# Shaping a minibinder against an immunity protein

A tyrosine on one of the target's loops sits where the first and third helices of our 89-residue minibinder both reach it. The target is an Immunity protein 43 domain-containing protein from Enterobacterales, possibly just one domain of it. Every structure and binding effect here is computed, not measured.

Target: MNYYVLMNDYKSSLIPRYLHAIVDTNKQVNENWDYEGSKHSFPYYMKDPKCPNELFLLCGQNIGALKFNYYKDGHGHIMSDSFLELLTSFRITDFFHRKLLATAINNGEIIRNDMNYMYLTQKDNLLDLEKSELEEDRFGSLMPHKLVFNENVLNYDVFSIDRTLLSGYIFLSEIAAEKLKKERIAGLKLIKSDDAFKEYDIDYGYDIGSSRKRVKRKLP

Starting binder: DPLFDLLNFDPENRGQMEKAAEAVEDLLKDLNEEERKKYDLFFRILIKKIKRSLKYFEEELDDSDDDDDDLKEFIEVLKYAIEQLKKIV

Co-folded model of the target and the binder:
């Protein structure tokens, strides 16, 4: 079975390595912006029906080119209207989304208005745990040296998994991946699932295969 | 800006967020007053990003059936990083 992982292409000029922006329920901030003030964990707040219909991407100075059609920001996915429509044309697992308006953080001026903020529900029943090669790192997280999917995955073209360091990524069937390749969307890369954890290490500088003991911190 | 590249981290990964906290500490050691003013908004956004990561892990702890002493200790690491950043903004 050939599966692919959708990842930010940090080599692209469209994709900042650090997104100088943050998703919020407010259009702008003021001089007294409360850095303590967000009561909500994004993207997960979108599961709550109280979450507003529109959210804002509050953009700081030097945001870079805001021209991407897809950007993974943690477990939250920022994508254009057309990209979301493409993904949802396939057999996709449950997801949550809201309209996302990019604004200048200090004055609320709209920078871009054709985006969505999306959370793809992580499934706990798609991995063959016996055939998958999962190693616990010193923090208790599972390093997925090899992902082997079970038969349940055959129901989906677009899905996410839990339990590993690749949780929250969008996985694609070969059919979905080939369709995305034909769209020639700049700023993203489609990585075979067998290579995905190595690519994660490249993106984040993760120390693969770490067996180091947990380092005790000097705390006051 | 190369400074910003040092803080490319996975906010739902414990090891990555521990690495981010260490990078914050190192970054703060090297900043002068002029740089602190230049990057004020960057640090304010970063505080909020770390607080959202913290909330993710606090909810993970609340959902745990057992005491997870490693997760509790990690949560304190994130709180410490936030407090260090607040001193400069």
């Amino acid at each position: 079975m050939n599966y692919y992982v959708l990842m930010n292409d940090y080599k692209s000029s469209l994709i900042p390595r650090y997104l100088h922006a943050i998703v919020d329920t407010n259009k702008q901030v003021n001089e007294n912006w409360d850095y303590e003030g967000s009561k909500h964990s994004f993207p997960y707040y979108m599961k709550d029906p109280k979450c507003p219909n529109e959210l804002f991407l509050l953009c700081g100075q030097n945001i870079g080119a805001l021209k991407f059609n897809y950007y993974k920001d943690g477990h939250g996915h920022i994508m254009s209207d057309s990209f979301l429509e493409l993904l949802t044309s396939f057999r996709i697992t449950d997801f949550f989304h809201r309209k996302l308006l990019a604004t200048a953080i200090n004055n609320g001026e709209i920078i871009r208005n054709d985006m969505n903020y999306m959370y793809l529900t992580q499934k706990d029943n798609l991995l063959d745990l016996e055939k998958s090669e999962l190693e616990e790192d010193r923090f208790g997280s599972l390093m997925p040296h090899k992902l082997v999917f079970n038969e349940n995955v055959l129901n989906y073209d677009v899905f996410s998994i839990d339990r590993t360091l690749l949780s929250g990524y969008i996985f694609l069937s070969e059919i979905a991946a080939e369709k995305l390749k034909k769209e020639r969307i700049a700023g993203l890369k489609l990585i075979k699932s067998d290579d995905a954890f190595k690519e994660y290490d490249i993106d984040y500088g993760y120390d693969i295969g770490s067996s180091r003991k947990r380092v005790k911190r000097k705390l006051p | 800006d190369p400074l910003f590249d040092l803080l490319n981290f996975d906010p739902e990964n414990r090891g990555q967020m521990e690495k981010a906290a260490e990078a914050v500490e190192d970054l703060l050691k090297d900043l002068n007053e002029e740089e602190r003013k230049k990057y004020d908004l960057f640090f304010r956004i970063l505080i909020k990003k770390i607080k959202r990561s913290l909330k993710y892990f606090e909810e993970e702890l609340d959902d745990s059936d057992d005491d997870d002493d490693d997760l509790k200790e990690f949560i304190e690491v994130l709180k410490y990083a936030i407090e260090q950043l607040k001193k400069i903004v």

That tyrosine is the target's Tyr18. Each mutant is built on the best design so far, the incumbent, and compared with it. Swapped residues always belong to the binder, and the residues they touch to the target.

## Around the target's Tyr18

We begin with isoleucine in place of Arg44, threonine in place of Ile45, phenylalanine in place of Leu46 and arginine in place of Tyr56. The originals touch, respectively, Trp33 and Tyr35, His20 and Ile105, Tyr18 (faintly), and Tyr44 and His75. This mutant is predicted to bind far worse. Thr45 and the Phe46 backbone hydrogen-bond to Tyr18, but the swapped positions let go of Tyr35, His20, Ile105 and His75, probably a poor trade.

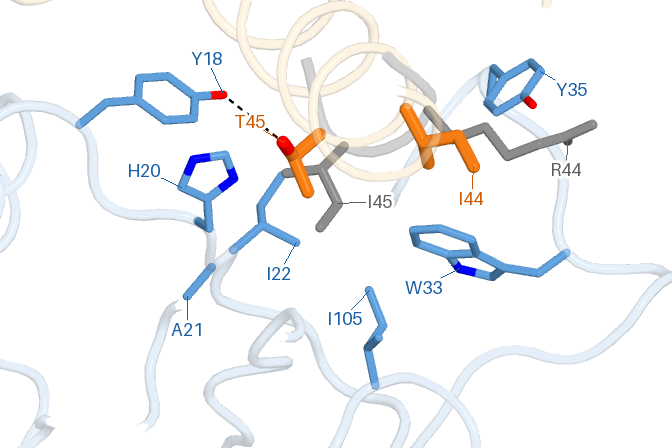
Threonine in place of Ile45 and isoleucine in place of Arg44 near the target's His20, Trp33 and Tyr35, with old side chains gray, new ones orange and target residues blue. These views use one predicted model apiece and draw its polar contacts as dashes; only those that persist from model to model count as bonds in the text.

Next comes isoleucine in place of Leu7, which rests on Tyr18, with glutamate in place of Leu46, which grazes it. The modelled binder badly underperforms the incumbent. Ile7 adds Arg17 and Glu46 hydrogen-bonds to Tyr18, while the binder's Asn8 and Pro11 lose packing. A partly buried charge may be to blame.

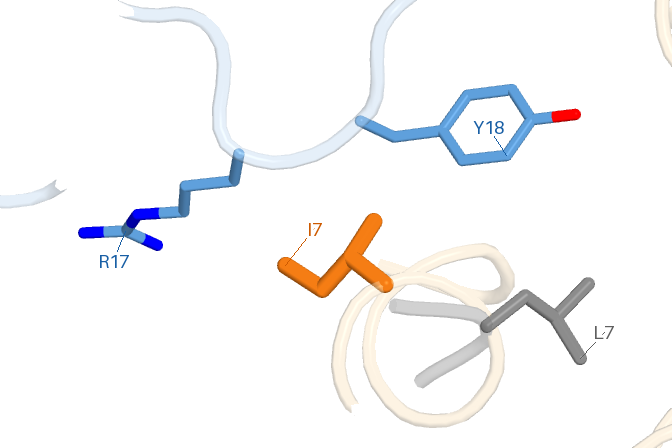
Isoleucine in place of Leu7, beside the target's Arg17 and Tyr18.

## The binder's first loop and neighbouring helices

This mutant has asparagine in place of Glu12, isoleucine in place of Gly15, leucine in place of Phe42 and glutamate in place of Tyr56. Glu12 hydrogen-bonds to Tyr44 and His75, Gly15 skims Phe139, Phe42 lies against Tyr18 and His20, and Tyr56 against Tyr44 and His75. The predicted bond with the target is stronger, making this the new incumbent.

The binder shifts. Asn12 hydrogen-bonds to His75, Ser167 and the backbones of Leu165 and Ser167. Ile15 nestles among Arg138, Phe139, Tyr206, Ser210 and Ser211, Leu42 keeps its predecessor's partners, and Glu56 hydrogen-bonds to Ser41. A well-placed amide and a filled gap both plausibly help, though no swap is tested alone.

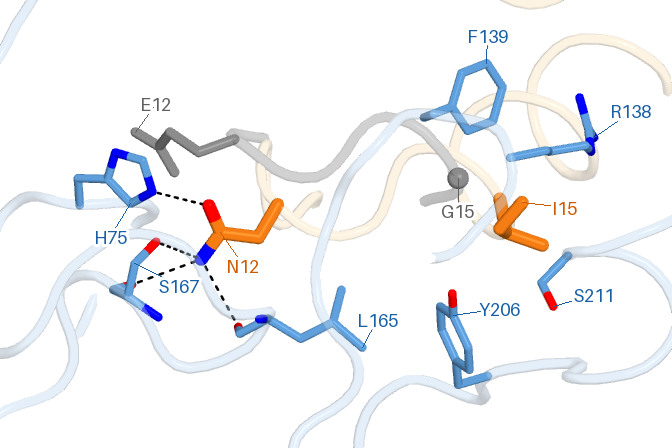
Asparagine in place of Glu12 and isoleucine in place of Gly15, with the target's His75, Phe139, Ser167 and Tyr206.

Now we try glycine in place of Arg44, valine in place of Ile45, aspartate in place of Glu73 and arginine in place of Lys86. Arg44 leans on Tyr35 and Ile45 on Ala21, Ile22 and Ile105, while Glu73 pairs with Arg217 and Lys86 with Glu36. Following these swaps, computed binding is sharply reduced. Arg86 keeps its salt bridge, but Gly44 hardly reaches Tyr35, Val45 retains only Ile22, and Asp73 loses Arg217. Shorter side chains probably leave gaps, and glycine may loosen the helix.

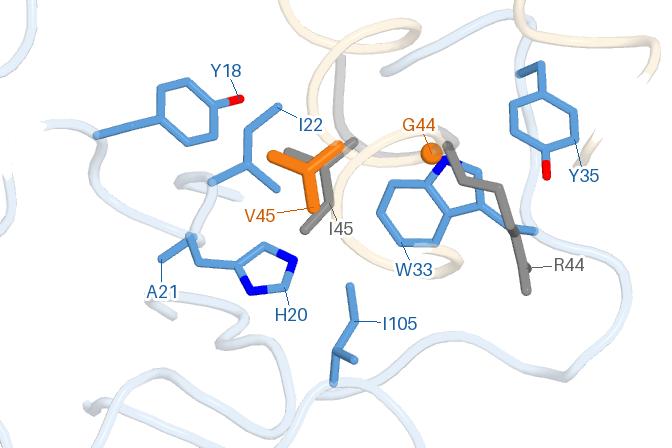
Valine in place of Ile45 and glycine in place of Arg44, near the target's Ile22, Tyr35 and Ile105.

Phenylalanine in place of Asn12, the partner of His75, Leu165 and Ser167, comes with leucine in place of Arg14, which lies on Phe139. The predicted interaction is severely undermined. Leu14 still touches Phe139, and Phe12 settles against Gly74 and His75. Its ring cannot replace the amide's hydrogen bonds, a likely cost.

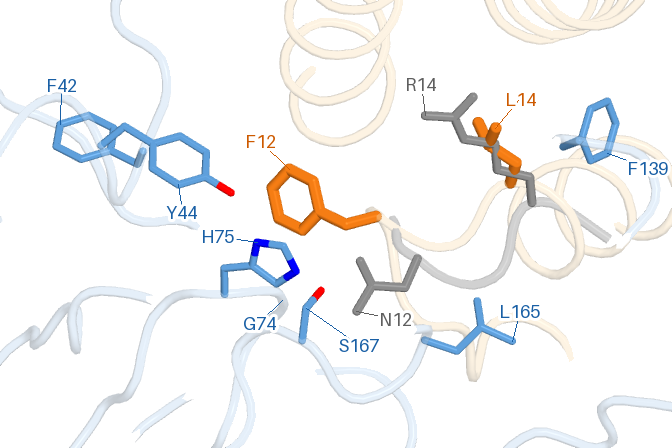
Phenylalanine in place of Asn12 and leucine in place of Arg14, with the target's His75, Phe139 and Ser167.

## Along the third helix

Here we put leucine in place of Lys19, proline in place of Asp40, valine in place of Ile45 and glutamate in place of Lys51. The lysines pair with Asp207 and Glu36 respectively, Asp40 has no lasting partner, and Ile45 touches Ala21, Ile22 and Ile105. Our model suggests that recognition is essentially unaffected, so the incumbent stays. Both salt bridges vanish and Val45 loses Ile105, but in a shifted pose the binder's Phe4 and Asn8 gain packing, which may compensate.

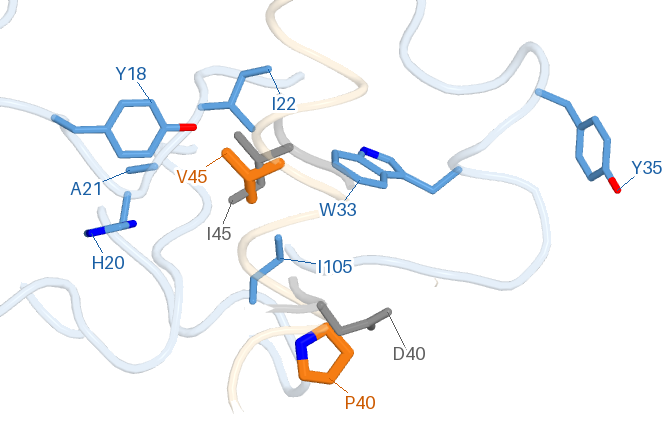
Valine in place of Ile45 and proline in place of Asp40, with the target's Ala21, Ile22 and Ile105.

Next is glutamate in place of the unengaged Asp40, plus arginine in place of Lys48, which touches Ile22, Trp33 and Ser38 and pairs with Asp24. This mutant is expected to bind about equally and is not kept. Glu40 stays unengaged, while Arg48 preserves those contacts and adds Gly37 and the Trp33 backbone. Either long, positive side chain seems to fit.

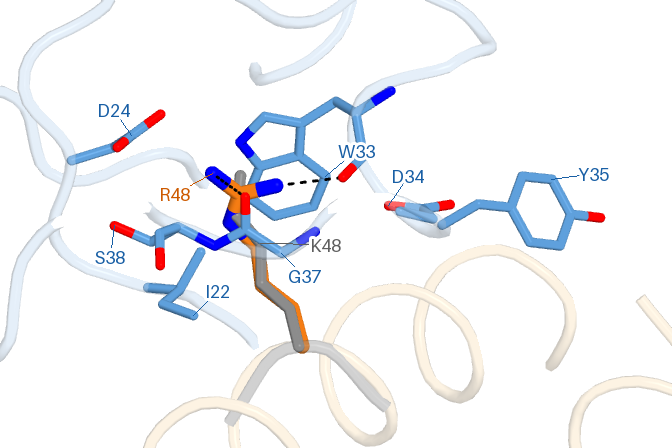
Arginine in place of Lys48, among the target's Ile22, Asp24, Trp33 and Ser38.

Then come leucine in place of Phe9, phenylalanine in place of Leu42, leucine in place of Ile45 and lysine in place of Arg52. Phe9 has no steady partner, Leu42 touches Tyr18 and His20, and Ile45 sits by Ala21, Ile22 and Ile105. Arg52 lies against Ile22, Ser38 and the target's Phe42, bonding to Asp24, Ser38 and the Val23 backbone. The modelled binder falls far short of the incumbent.

The pose moves, the binder's Phe42 misses His20, and Leu45 keeps Ile22 but turns toward Tyr35. Lys52 manages only a hydrogen bond to Ser41, suggesting that positive charge alone cannot replace arginine's broad, forked tip.

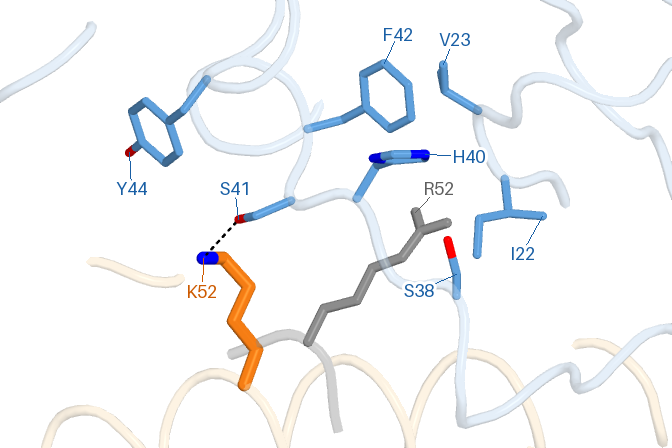
Lysine in place of Arg52, near the target's Ile22, Val23, Ser38 and Ser41.

## The target's Ile105 and nearby rings

We try asparagine in place of Gln16, which brushes Tyr204 and Gly205, with glycine in place of Leu41, which covers Gly60 and Ile105. The predicted bond is weaker than the incumbent's. Asn16 hydrogen-bonds to the Tyr204 backbone, but Gly41 merely skims His20, probably leaving a greasy patch uncovered.

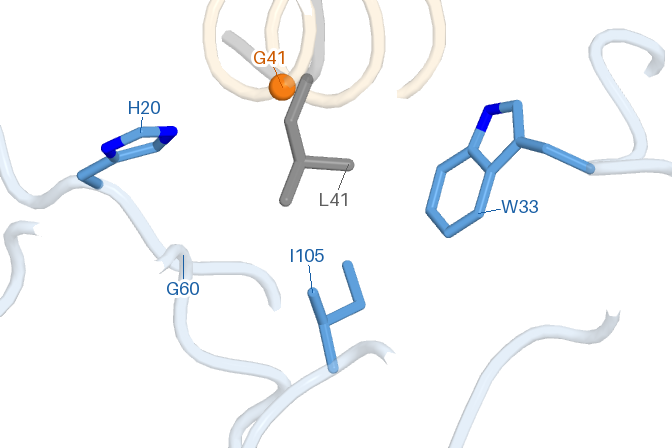
Glycine in place of Leu41, with the target's His20, Gly60 and Ile105.

Another mutant has isoleucine in place of Asp10, glutamine in place of Leu41, arginine in place of Lys51 and proline in place of Glu73. Asp10 hydrogen-bonds to Tyr169 and Tyr200, Leu41 covers Gly60 and Ile105, Lys51 pairs with Glu36, and Glu73 with Arg217. Computed binding drops steeply. No reliable pose emerges, so the new contacts are unknown. Lost hydrogen bonds, a polar group facing Ile105 and proline within a helix are all suspects.

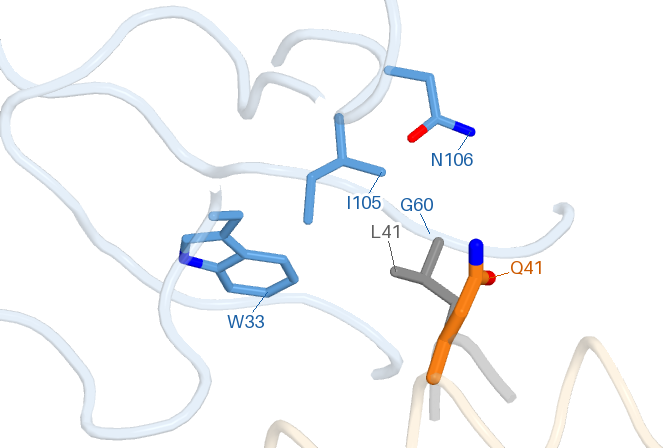
Glutamine in place of Leu41, laid onto the incumbent's pose near the target's Gly60 and Ile105.

Leucine in place of Gln16, which grazes Tyr204 and Gly205, arrives with lysine in place of Arg44, which rests on Tyr35. The modelled interaction is reinforced, and this mutant becomes the incumbent. Leu16 lies against Tyr204, Lys44 spans Trp33 and Tyr35, and the binder's Lys48 finds the backbones of Asp34 and Gly37. Hydrocarbon against aromatic rings may explain the gain, though the credit cannot be divided.

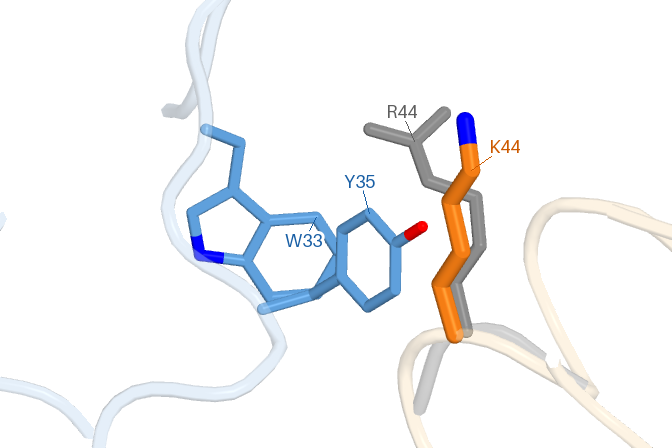
Lysine in place of Arg44, beside the target's Trp33 and Tyr35.

## The binder's amino-terminal end and its partners

Now we put tyrosine in place of Leu7, which barely reaches Tyr18, and tyrosine in place of Arg14, which lies on Phe139. Our model suggests that this greatly hinders recognition. Tyr7 finds no stable partner and Tyr14 keeps Phe139. The binder shifts and its Asp10 loses packing on Tyr200 and Tyr204, but the contacts don't explain so large a drop.

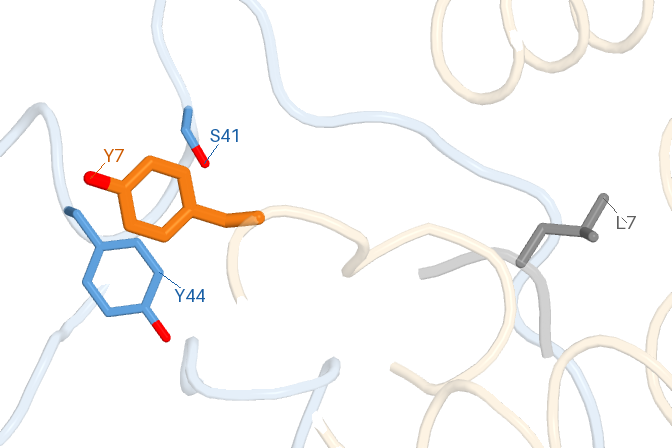
Tyrosine in place of Leu7, with the old binder laid onto the new pose and the target's Ser41 and Tyr44 drawn.

Next we combine leucine in place of Pro11, aspartate in place of Asn13, arginine in place of Lys44 and arginine in place of Leu46. The originals touch, respectively, Gly74 and His75, Tyr200 and Tyr206, Trp33 and Tyr35, and Tyr18 (lightly). This mutant is predicted to bind much worse. Asp13 hydrogen-bonds to Tyr200 and Tyr206, but Leu11 disengages and both arginines only brush the target. The pose shifts and the binder's Asp10 loses Tyr200, perhaps because proline held the loop in shape.

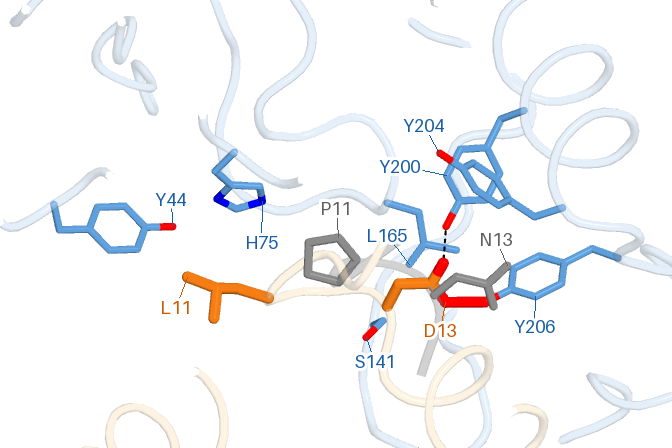
Aspartate in place of Asn13 and leucine in place of Pro11, with the target's His75, Tyr200 and Tyr206.

Aspartate in place of Phe4, which rests on Tyr18, joins asparagine in place of Arg52, the partner of Ile22, Val23 and Asp24. The modelled binder underperforms the incumbent. Asp4 hydrogen-bonds to Tyr18, but in the shifted pose Asn52 holds nothing steadily. It is probably too short, and it has no charge for Asp24.

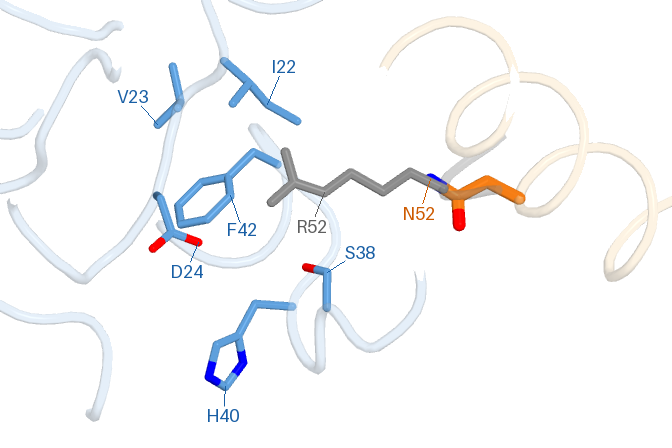
Asparagine in place of Arg52, near the target's Ile22, Val23 and Asp24.

We also try tyrosine in place of Phe4, on Tyr18, with valine in place of Ile45, by Ala21, Ile22 and Ile105. The predicted bond is weaker than in the incumbent. Tyr4 moves to Arg17, Val45 keeps only Ile22, and the binder's Asn12 loses Leu165. Thinner packing may be responsible, although valine was tolerated in one earlier combination.

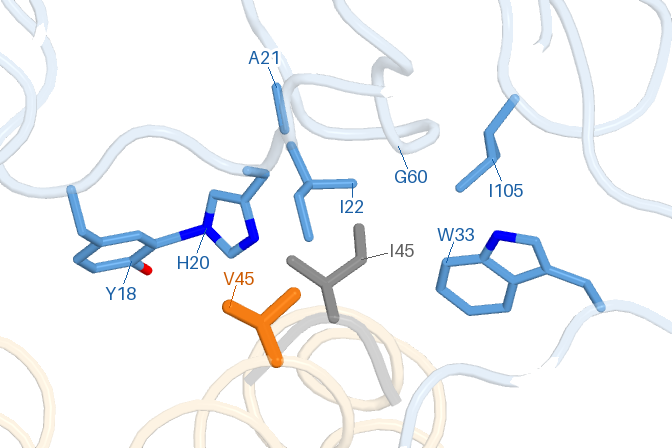
Valine in place of Ile45, with the target's Ala21, Ile22 and Ile105.

## What this target wants

The best design is the mutant that brought in Leu16 and Lys44, on top of Asn12, Ile15, Leu42 and Glu56. It is predicted to bind better than the start, with a confidently modelled interface.

Final binder: DPLFDLLNFDPNNRILMEKAAEAVEDLLKDLNEEERKKYDLLFKILIKKIKRSLKEFEEELDDSDDDDDDLKEFIEVLKYAIEQLKKIV

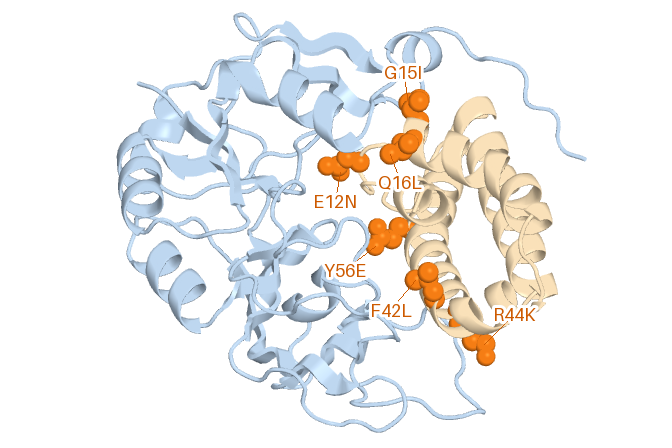
The final complex, with the target pale blue, the binder pale orange and side chains that differ from the start as orange spheres.

Most swaps travel in groups, so these lessons are inferences. In the binder's first loop, the predictions favor Asp10 and Asn13 facing the target's Tyr200, proline at 11, and an amide at 12 for His75, Leu165 and Ser167. Just beyond, they favor aliphatic side chains, with Ile15 between Phe139 and Tyr206 and Leu16 on Tyr204. The binder's Phe4 covers Tyr18.

On the third helix, they favor Leu41 and Ile45 over the target's Ile105 and Ile22, lysine at 44 across Trp33 and Tyr35, lysine or arginine at 48, and arginine at 52 for Asp24 and the Val23 backbone. Position 40 and the salt bridges from 19 and 51 look more forgiving.

The predictions argue against glycine at 41 or 44, aromatic rings at 7 or 12, charges at 46, shortening Arg52, and giving up good packing for an isolated hydrogen bond.